Target, a MarR family transcriptional regulator from Actinomycetes: MGGSTTSAHDGPGQALFRFVRYWSRRSIVAGHVVDPERLAHGRDVMVTEAVQALRDRGRPTVNGVAEQLGIDQSGASRFVTQAVERGYLRKISSPSDSRQKLLDVTPDGAALVQAAHEWQEAIFAELASDFSEAEIQQFHRFMERLVAAGETSSEANADRSRP

Starting design, an 80-residue minibinder: SRRFTPEEIDAYLEDVKDRALSVVRYAKQKGLSEPEIIFRGAVAIDHGRSLLPDQEGAPERKRRVRESFEREQAAILRAN

Predicted starting complex, target first:
Amino acid sequence: MGGSTTSAHDGPGQALFRFVRYWSRRSIVAGHVVDPERLAHGRDVMVTEAVQALRDRGRPTVNGVAEQLGIDQSGASRFVTQAVERGYLRKISSPSDSRQKLLDVTPDGAALVQAAHEWQEAIFAELASDFSEAEIQQFHRFMERLVAAGETSSEANADRSRP
Amino acid sequence: SRRFTPEEIDAYLEDVKDRALSVVRYAKQKGLSEPEIIFRGAVAIDHGRSLLPDQEGAPERKRRVRESFEREQAAILRAN
Repeated sequence: MGGSTTSAHDGPGQALFRFVRYWSRRSIVAGHVVDPERLAHGRDVMVTEAVQALRDRGRPTVNGVAEQLGIDQSGASRFVTQAVERGYLRKISSPSDSRQKLLDVTPDGAALVQAAHEWQEAIFAELASDFSEAEIQQFHRFMERLVAAGETSSEANADRSRP
Repeated sequence: SRRFTPEEIDAYLEDVKDRALSVVRYAKQKGLSEPEIIFRGAVAIDHGRSLLPDQEGAPERKRRVRESFEREQAAILRAN
């Protein structure tokens, strides 16, 4: 049996898919968040973070949040409304079009995302506790390169699917 | 840390289901293949369920919400 020879879909690619599924299902994260308030924070962090990212690109709309999060318009609208009610986001009129509502991050929203990022780093440090500093730096660089390559690939695929 | 009430568990899991179905509808609207749609839906529902700690009553509620999600996902995929 030649099972030791890997195809393009074996090895590190399969490991990445398993890591993503494992990360998204992690009992470690749930075990560290045994608090109803932190559970609610997770939902708001996702939406608020999306608005922060869209501000850098100049169009923080509900539709932009939907695209950023990969959820439909009605789902995005609901999550945005909840985050506004909880004080993490606010709606403002677009300077160039008063009919268009834009989203902005409040000071409480910025603090929420900052705390979540610190928590994510703490979890990673726990998981990687036996990695050397050099290994962590290399892994971080590889992750950034993969993200950048994925964004380029996504743009190329969108162009090819247009006439 | 405190235990969640049954009402908090139900509300949370219903929100998890709504989010996962929103992922499924988005992926279908974008014309992704059914395997990709199912994969994204599975990631979303399992992630949300895993964040709720197992306490009395939670495992059964997690199971029921997953079954409900699977039924609604199937209905979405059958629709044109």

The site is mostly helical. On the target, P36, L39, M46, I71 and F79 offer nonpolar surface, interspersed with basic R25, R43 and R78 and acidic E67 and D72. The binder's N-terminal loop lies against target P36 and L39, its helix 1 runs from L39 to D72, and its helix 2 sits near target S24 and R25.

All structures and effects described here are computed rather than measured. Each variant is compared with the parent, the best design up to that point.

Y26R/H47L pushes predicted binding sharply downward. In the parent, binder Y26 in helix 1 rests against target E67, G70, I71 and D72, and binder H47 in helix 2 meets target S24. The variant cannot be placed reliably. Arginine may suit the nearby acids in charge yet lack the ring that covers this patch, although either mutation could be responsible.

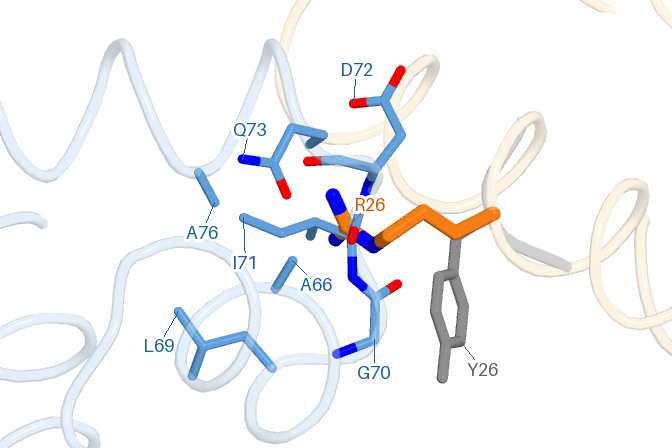
Y26R laid onto the parent's pose near target G70, I71 and D72, with the old side chain gray, the new one orange and target residues blue. Only one of the repeated predictions is pictured each time, with dashes for its possible hydrogen bonds; the text follows the consensus of the predictions, so the two can differ.

Relative to the parent, F4Y/Y12K is predicted to bind far worse. Binder F4 in the N-terminal loop and Y12 in helix 1 both contact target L39, and F4 also reaches D35 and P36. No dependable complex emerges. Adding a hydroxyl and a charge around this leucine plausibly spoils a hydrophobic contact.

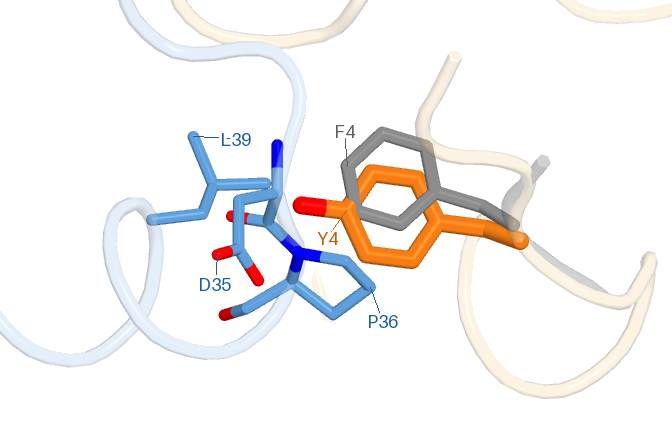
F4Y laid onto the parent's pose beside target D35, P36 and L39.

Given F4M/R19Y, improved binding is expected. Binder M4 keeps target P36 and L39 but gives up D35. In helix 1, binder Y19 retains the arginine's contacts with target M46 and F79 and adds I71. An aromatic ring seems better matched to this nonpolar cluster than a charged group, though the mutations are not tested separately. Both are carried forward in the new parent.

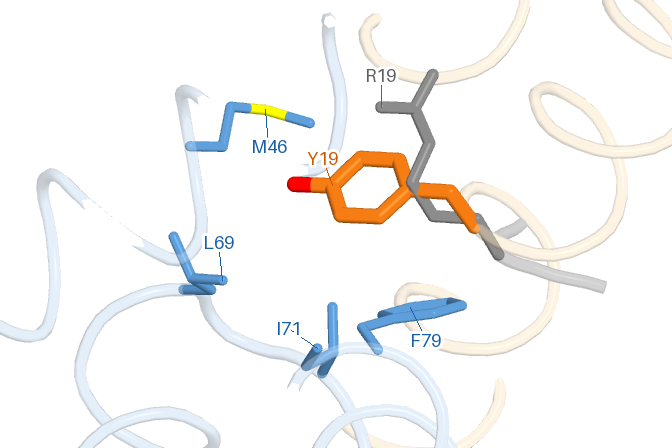
R19Y among target M46, L69, I71 and F79.

Checked in silico, Y19V/D54S looks like a major downgrade. Binder D54, in the loop after helix 2, has no persistent target contact, whereas binder Y19 spans target M46, I71 and F79. The variant's position is uncertain. Valine is hydrophobic but probably too short to bridge these residues, and it is less favorable in a helix.

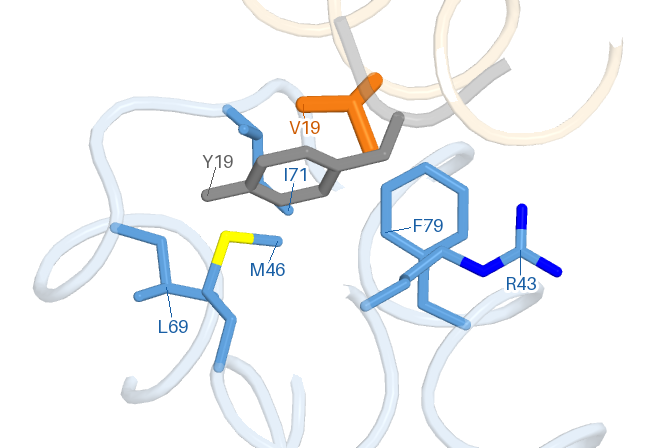
Y19V with target R43, M46, I71 and F79.

With F39I/L52P, the binder ranks far below the parent in predicted binding. Binder F39 in helix 2 lies against target F17, V20 and R21, while binder L52 only grazes target L39. The variant adopts no trustworthy pose. Loss of the ring could matter, as could a proline that restricts the loop following helix 2.

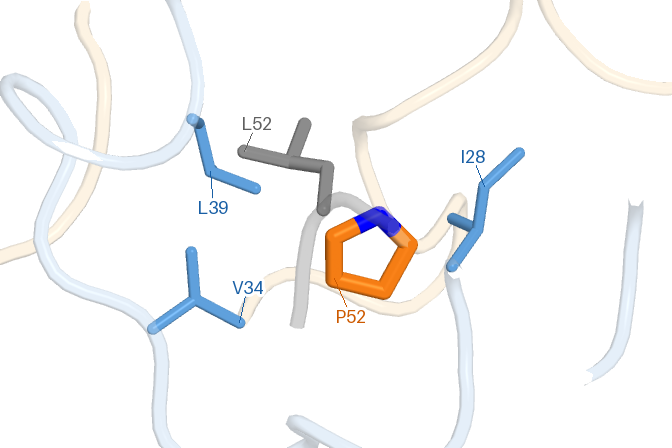
L52P near target I28, V34 and L39.

Once D15P/L52Q is introduced, the design becomes a weaker predicted binder. Binder D15 forms a salt bridge with target R43, which proline merely brushes. Binder Q52 stays as marginal to target L39 as the leucine, and binder F39 and L51 lose target R21 and V29, respectively. The missing charge pair and a proline within helix 1 are both plausible costs.

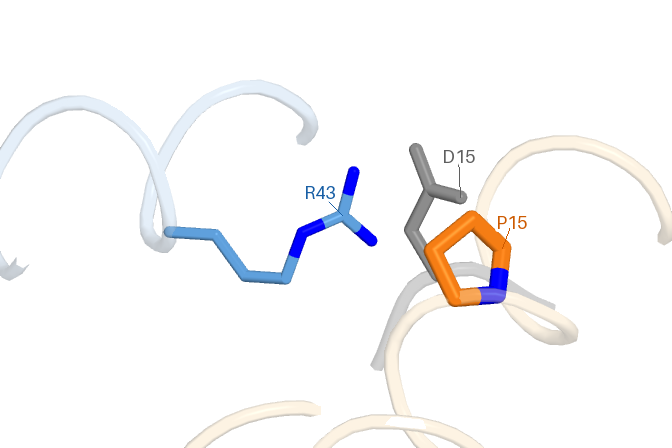
D15P beside target R43.

Y26H/R66Q leaves predicted binding about where it is. Binder H26 keeps the tyrosine's contacts with target G70, I71 and D72, and exchanges a hydrogen bond to E67 for one to the G70 backbone. A smaller polar ring apparently serves here. Binder position 66, in helix 3, has no lasting target contact with either residue. The parent is retained.

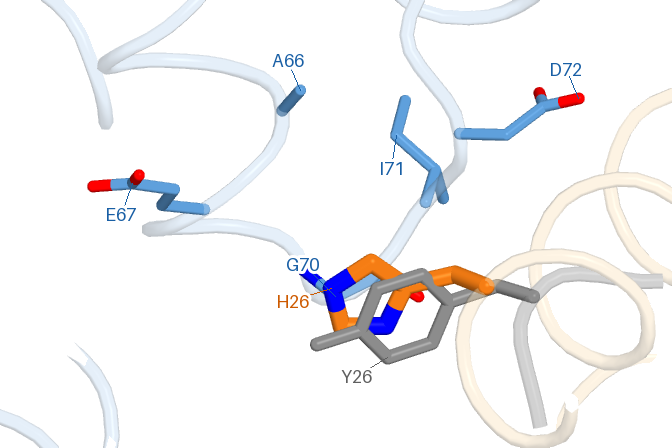
Y26H with target E67, G70, I71 and D72.

Against the parent, M4I/Q29F is modelled as a worse binder. Binder I4 still meets target P36 and L39, while F29 in helix 1 loses the glutamine's faint contact with target D72. Elsewhere, binder Y26 no longer rests against target E67, and binder L51 leaves target V29. The local changes are small and do not clearly account for the decline.

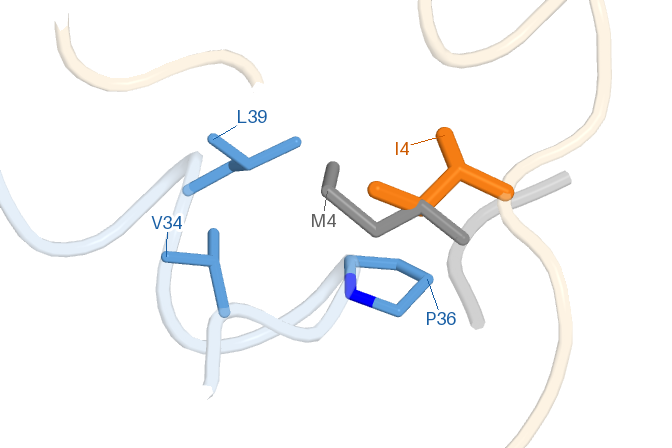
M4I near target V34, P36 and L39.

For Q29R/K30Y, the expectation is greatly diminished binding. In the parent, binder Q29 just reaches target D72, and binder K30 makes a salt bridge with target E67. The variant yields no reliable arrangement. Tyrosine cannot replace that charge pair, and the arginine introduced next to it does not appear to compensate.

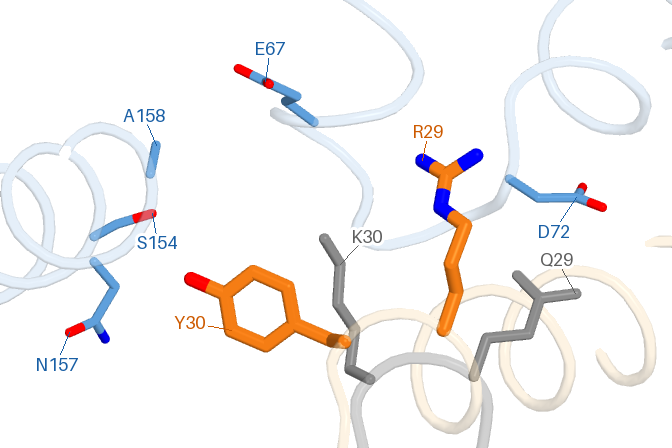
Q29R/K30Y with target E67 and D72.

In silico, Y12I/F39M appears to be a large step down. Binder I12 preserves the tyrosine's contact with target L39, but binder M39 has no stable partner where phenylalanine meets target F17, V20 and R21. This points toward position 39, although a poorer fit of the branched isoleucine in helix 1 is not excluded.

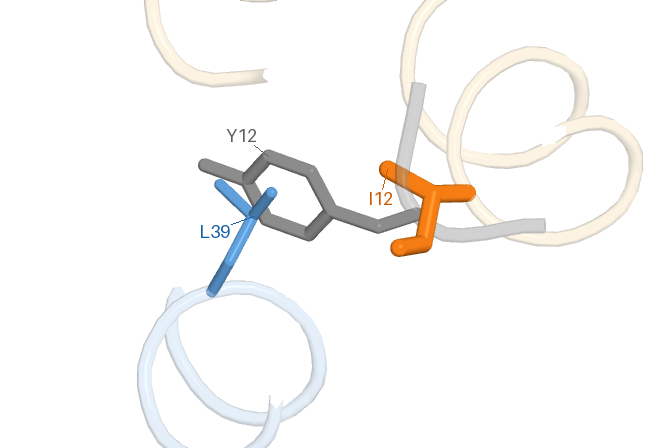
Y12I beside target L39.

With R2Q/Y19K, predicted binding falls far short of the parent's. Binder R2 contacts target P36 and forms a salt bridge with E37, which glutamine cannot make. Lysine at binder position 19 would bring a charge toward target M46, I71 and F79 without the flat surface that tyrosine or the original arginine offers. The variant has no credible pose, so both explanations are inferences.

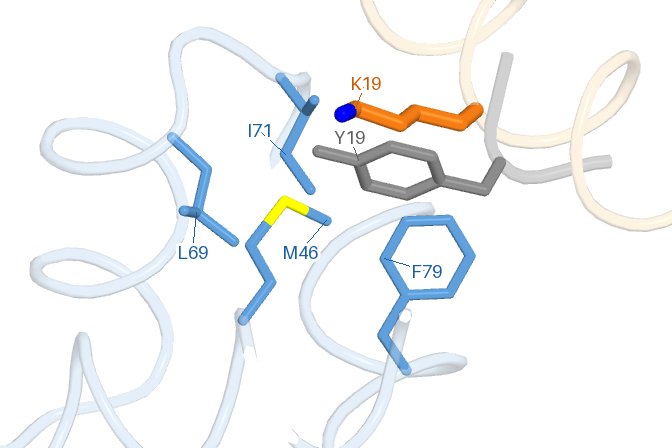
Y19K with target M46, I71 and F79.

Once D46G/L52Q is introduced, predicted binding is neither appreciably tighter nor weaker. Binder position 46, in helix 2, loses its salt bridge with target R25, and binder Q52 grazes target H32 instead of L39. The pose shifts, and binder D15 gains a backbone hydrogen bond with target R43 and a salt bridge with target R86. These may offset the losses, which include binder Y26 against target E67 and binder L51 against target V29. The parent stays, and the tolerance of L52Q here suggests that D15P is the costlier part of D15P/L52Q.

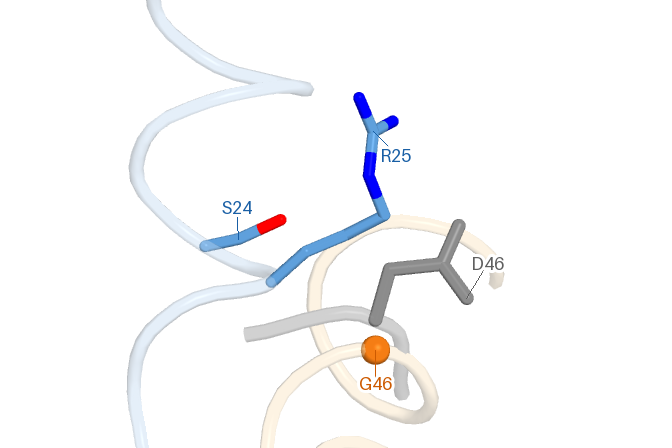
D46G beside target S24 and R25.

D15Y/Y26A drives expected binding steeply down. Binder Y15 lies against target R43 and F79 but forfeits the salt bridge. Binder A26 keeps target I71 and D72 while losing G70 and the hydrogen bond to E67. The binder moves, and its S22 loses a hydrogen bond to the target D72 backbone. Removing both a charge pair and a ring probably loosens helix 1 at separate points.

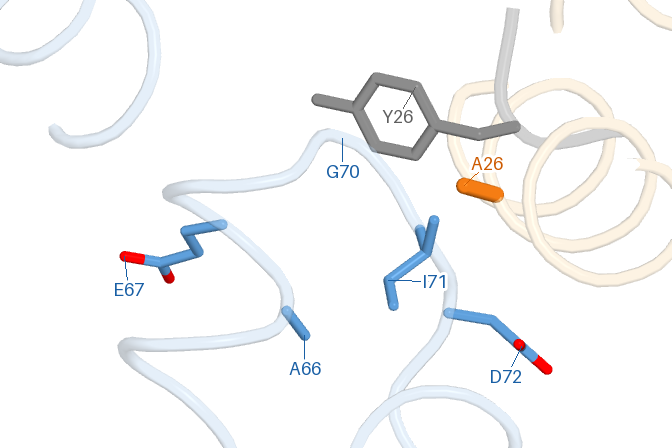
Y26A with target E67, G70, I71 and D72.

Compared with the parent, S22P/R25W is predicted to be much worse. Binder S22 sits against target I71 and hydrogen bonds to both the backbone and side chain of D72, with which binder R25 forms a salt bridge. The variant cannot be positioned with confidence. Proline lacks a hydroxyl and an amide hydrogen and may distort helix 1. Tryptophan removes the salt bridge, though it also removes a positive charge close to target R78.

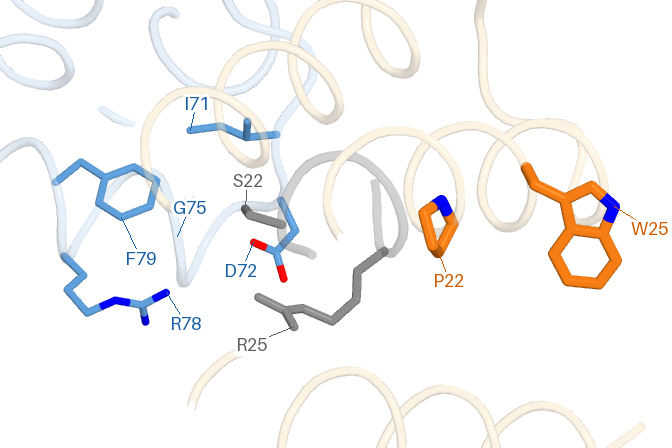
S22P/R25W laid onto the parent's pose near target I71, D72 and R78.

Given E14R/H47L, binding is expected to be essentially unaltered. Binder position 14, in helix 1, makes no sustained target contact before or after. Binder L47 meets target W23 in place of the histidine's light contact with S24, perhaps balancing the separation of binder F39 and L51 from target R21 and V29. The parent is kept. This result suggests that Y26R accounts for the drop with Y26R/H47L, although the parents differ.

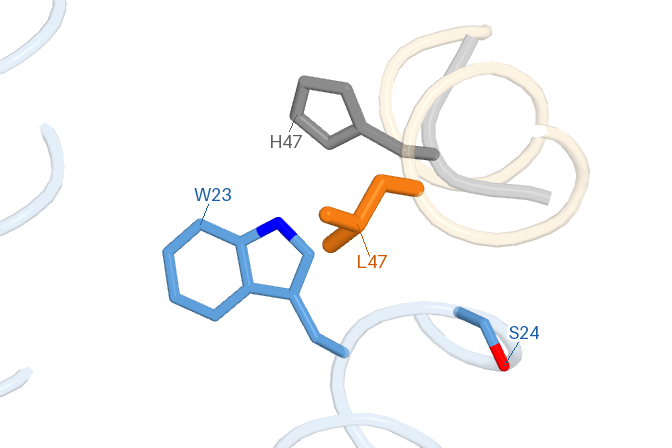
H47L beside target W23 and S24.

Evaluated in silico, D18E/V43Y looks like an upgrade. Binder E18 in helix 1 lies against target R78 but lacks the aspartate's salt bridge and its contact with F79. Binder Y43 in helix 2 skims target S24, whereas valine contacts V20. Binder L51 moves from target V29 to I28, binder F39 loses target R21, and binder R25 is no longer close to the like-charged target R78. Reduced repulsion may help, but the contacts do not fully explain the gain. Both mutations are carried forward.

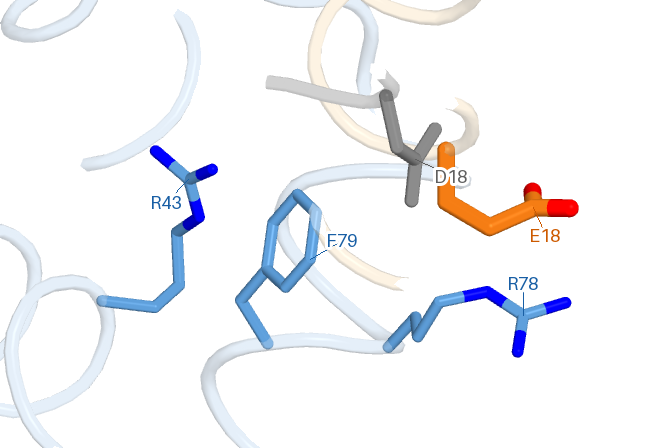
D18E with target R43, R78 and F79.

The best design overall is F4M/D18E/R19Y/V43Y, which has a confidently modelled interface and is predicted to bind far better than the starting design.

Final design: SRRMTPEEIDAYLEDVKEYALSVVRYAKQKGLSEPEIIFRGAYAIDHGRSLLPDQEGAPERKRRVRESFEREQAAILRAN

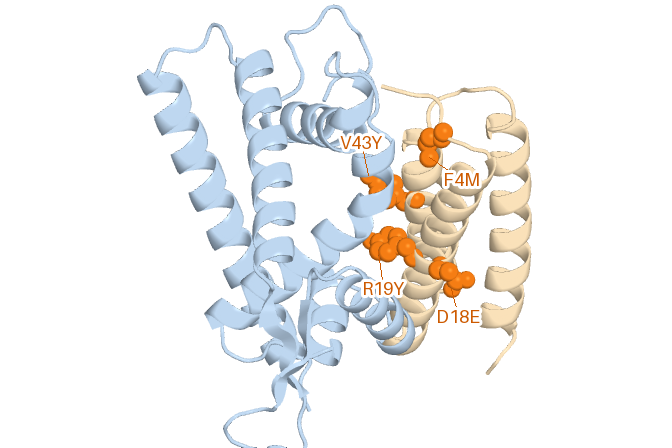
The final complex, with the target pale blue, the binder pale orange and side chains that differ from the start as orange spheres.

The predictions favor an interface carried by helix 1, with the caveat that every variant changes two residues. At binder position 19 they favor a large, flat side chain, with tyrosine covering target R43, M46, I71 and F79. Position 26 appears to need a hydrogen-bonding ring, tyrosine or histidine, over target G70, I71 and D72. Between them, the small S22 accompanies a backbone hydrogen bond to target D72. Complementary charges pair binder R2, D15, R25 and K30 with target E37, R43, D72 and E67, respectively.

Around this core, the favored design places binder M4 and Y12 against target L39, binder E18 against target R78, and binder L51 and P53 against target I28 and V34. It combines E18 with Y43 and retains F39, since both variants replacing that phenylalanine fare poorly, even though its contact with target R21 seems dispensable. Binder positions 14, 46, 47 and 66 appear more tolerant. The predictions argue against proline in helix 1, valine or lysine at position 19, alanine or arginine at position 26, and removal of the charges at positions 2, 15, 25 and 30.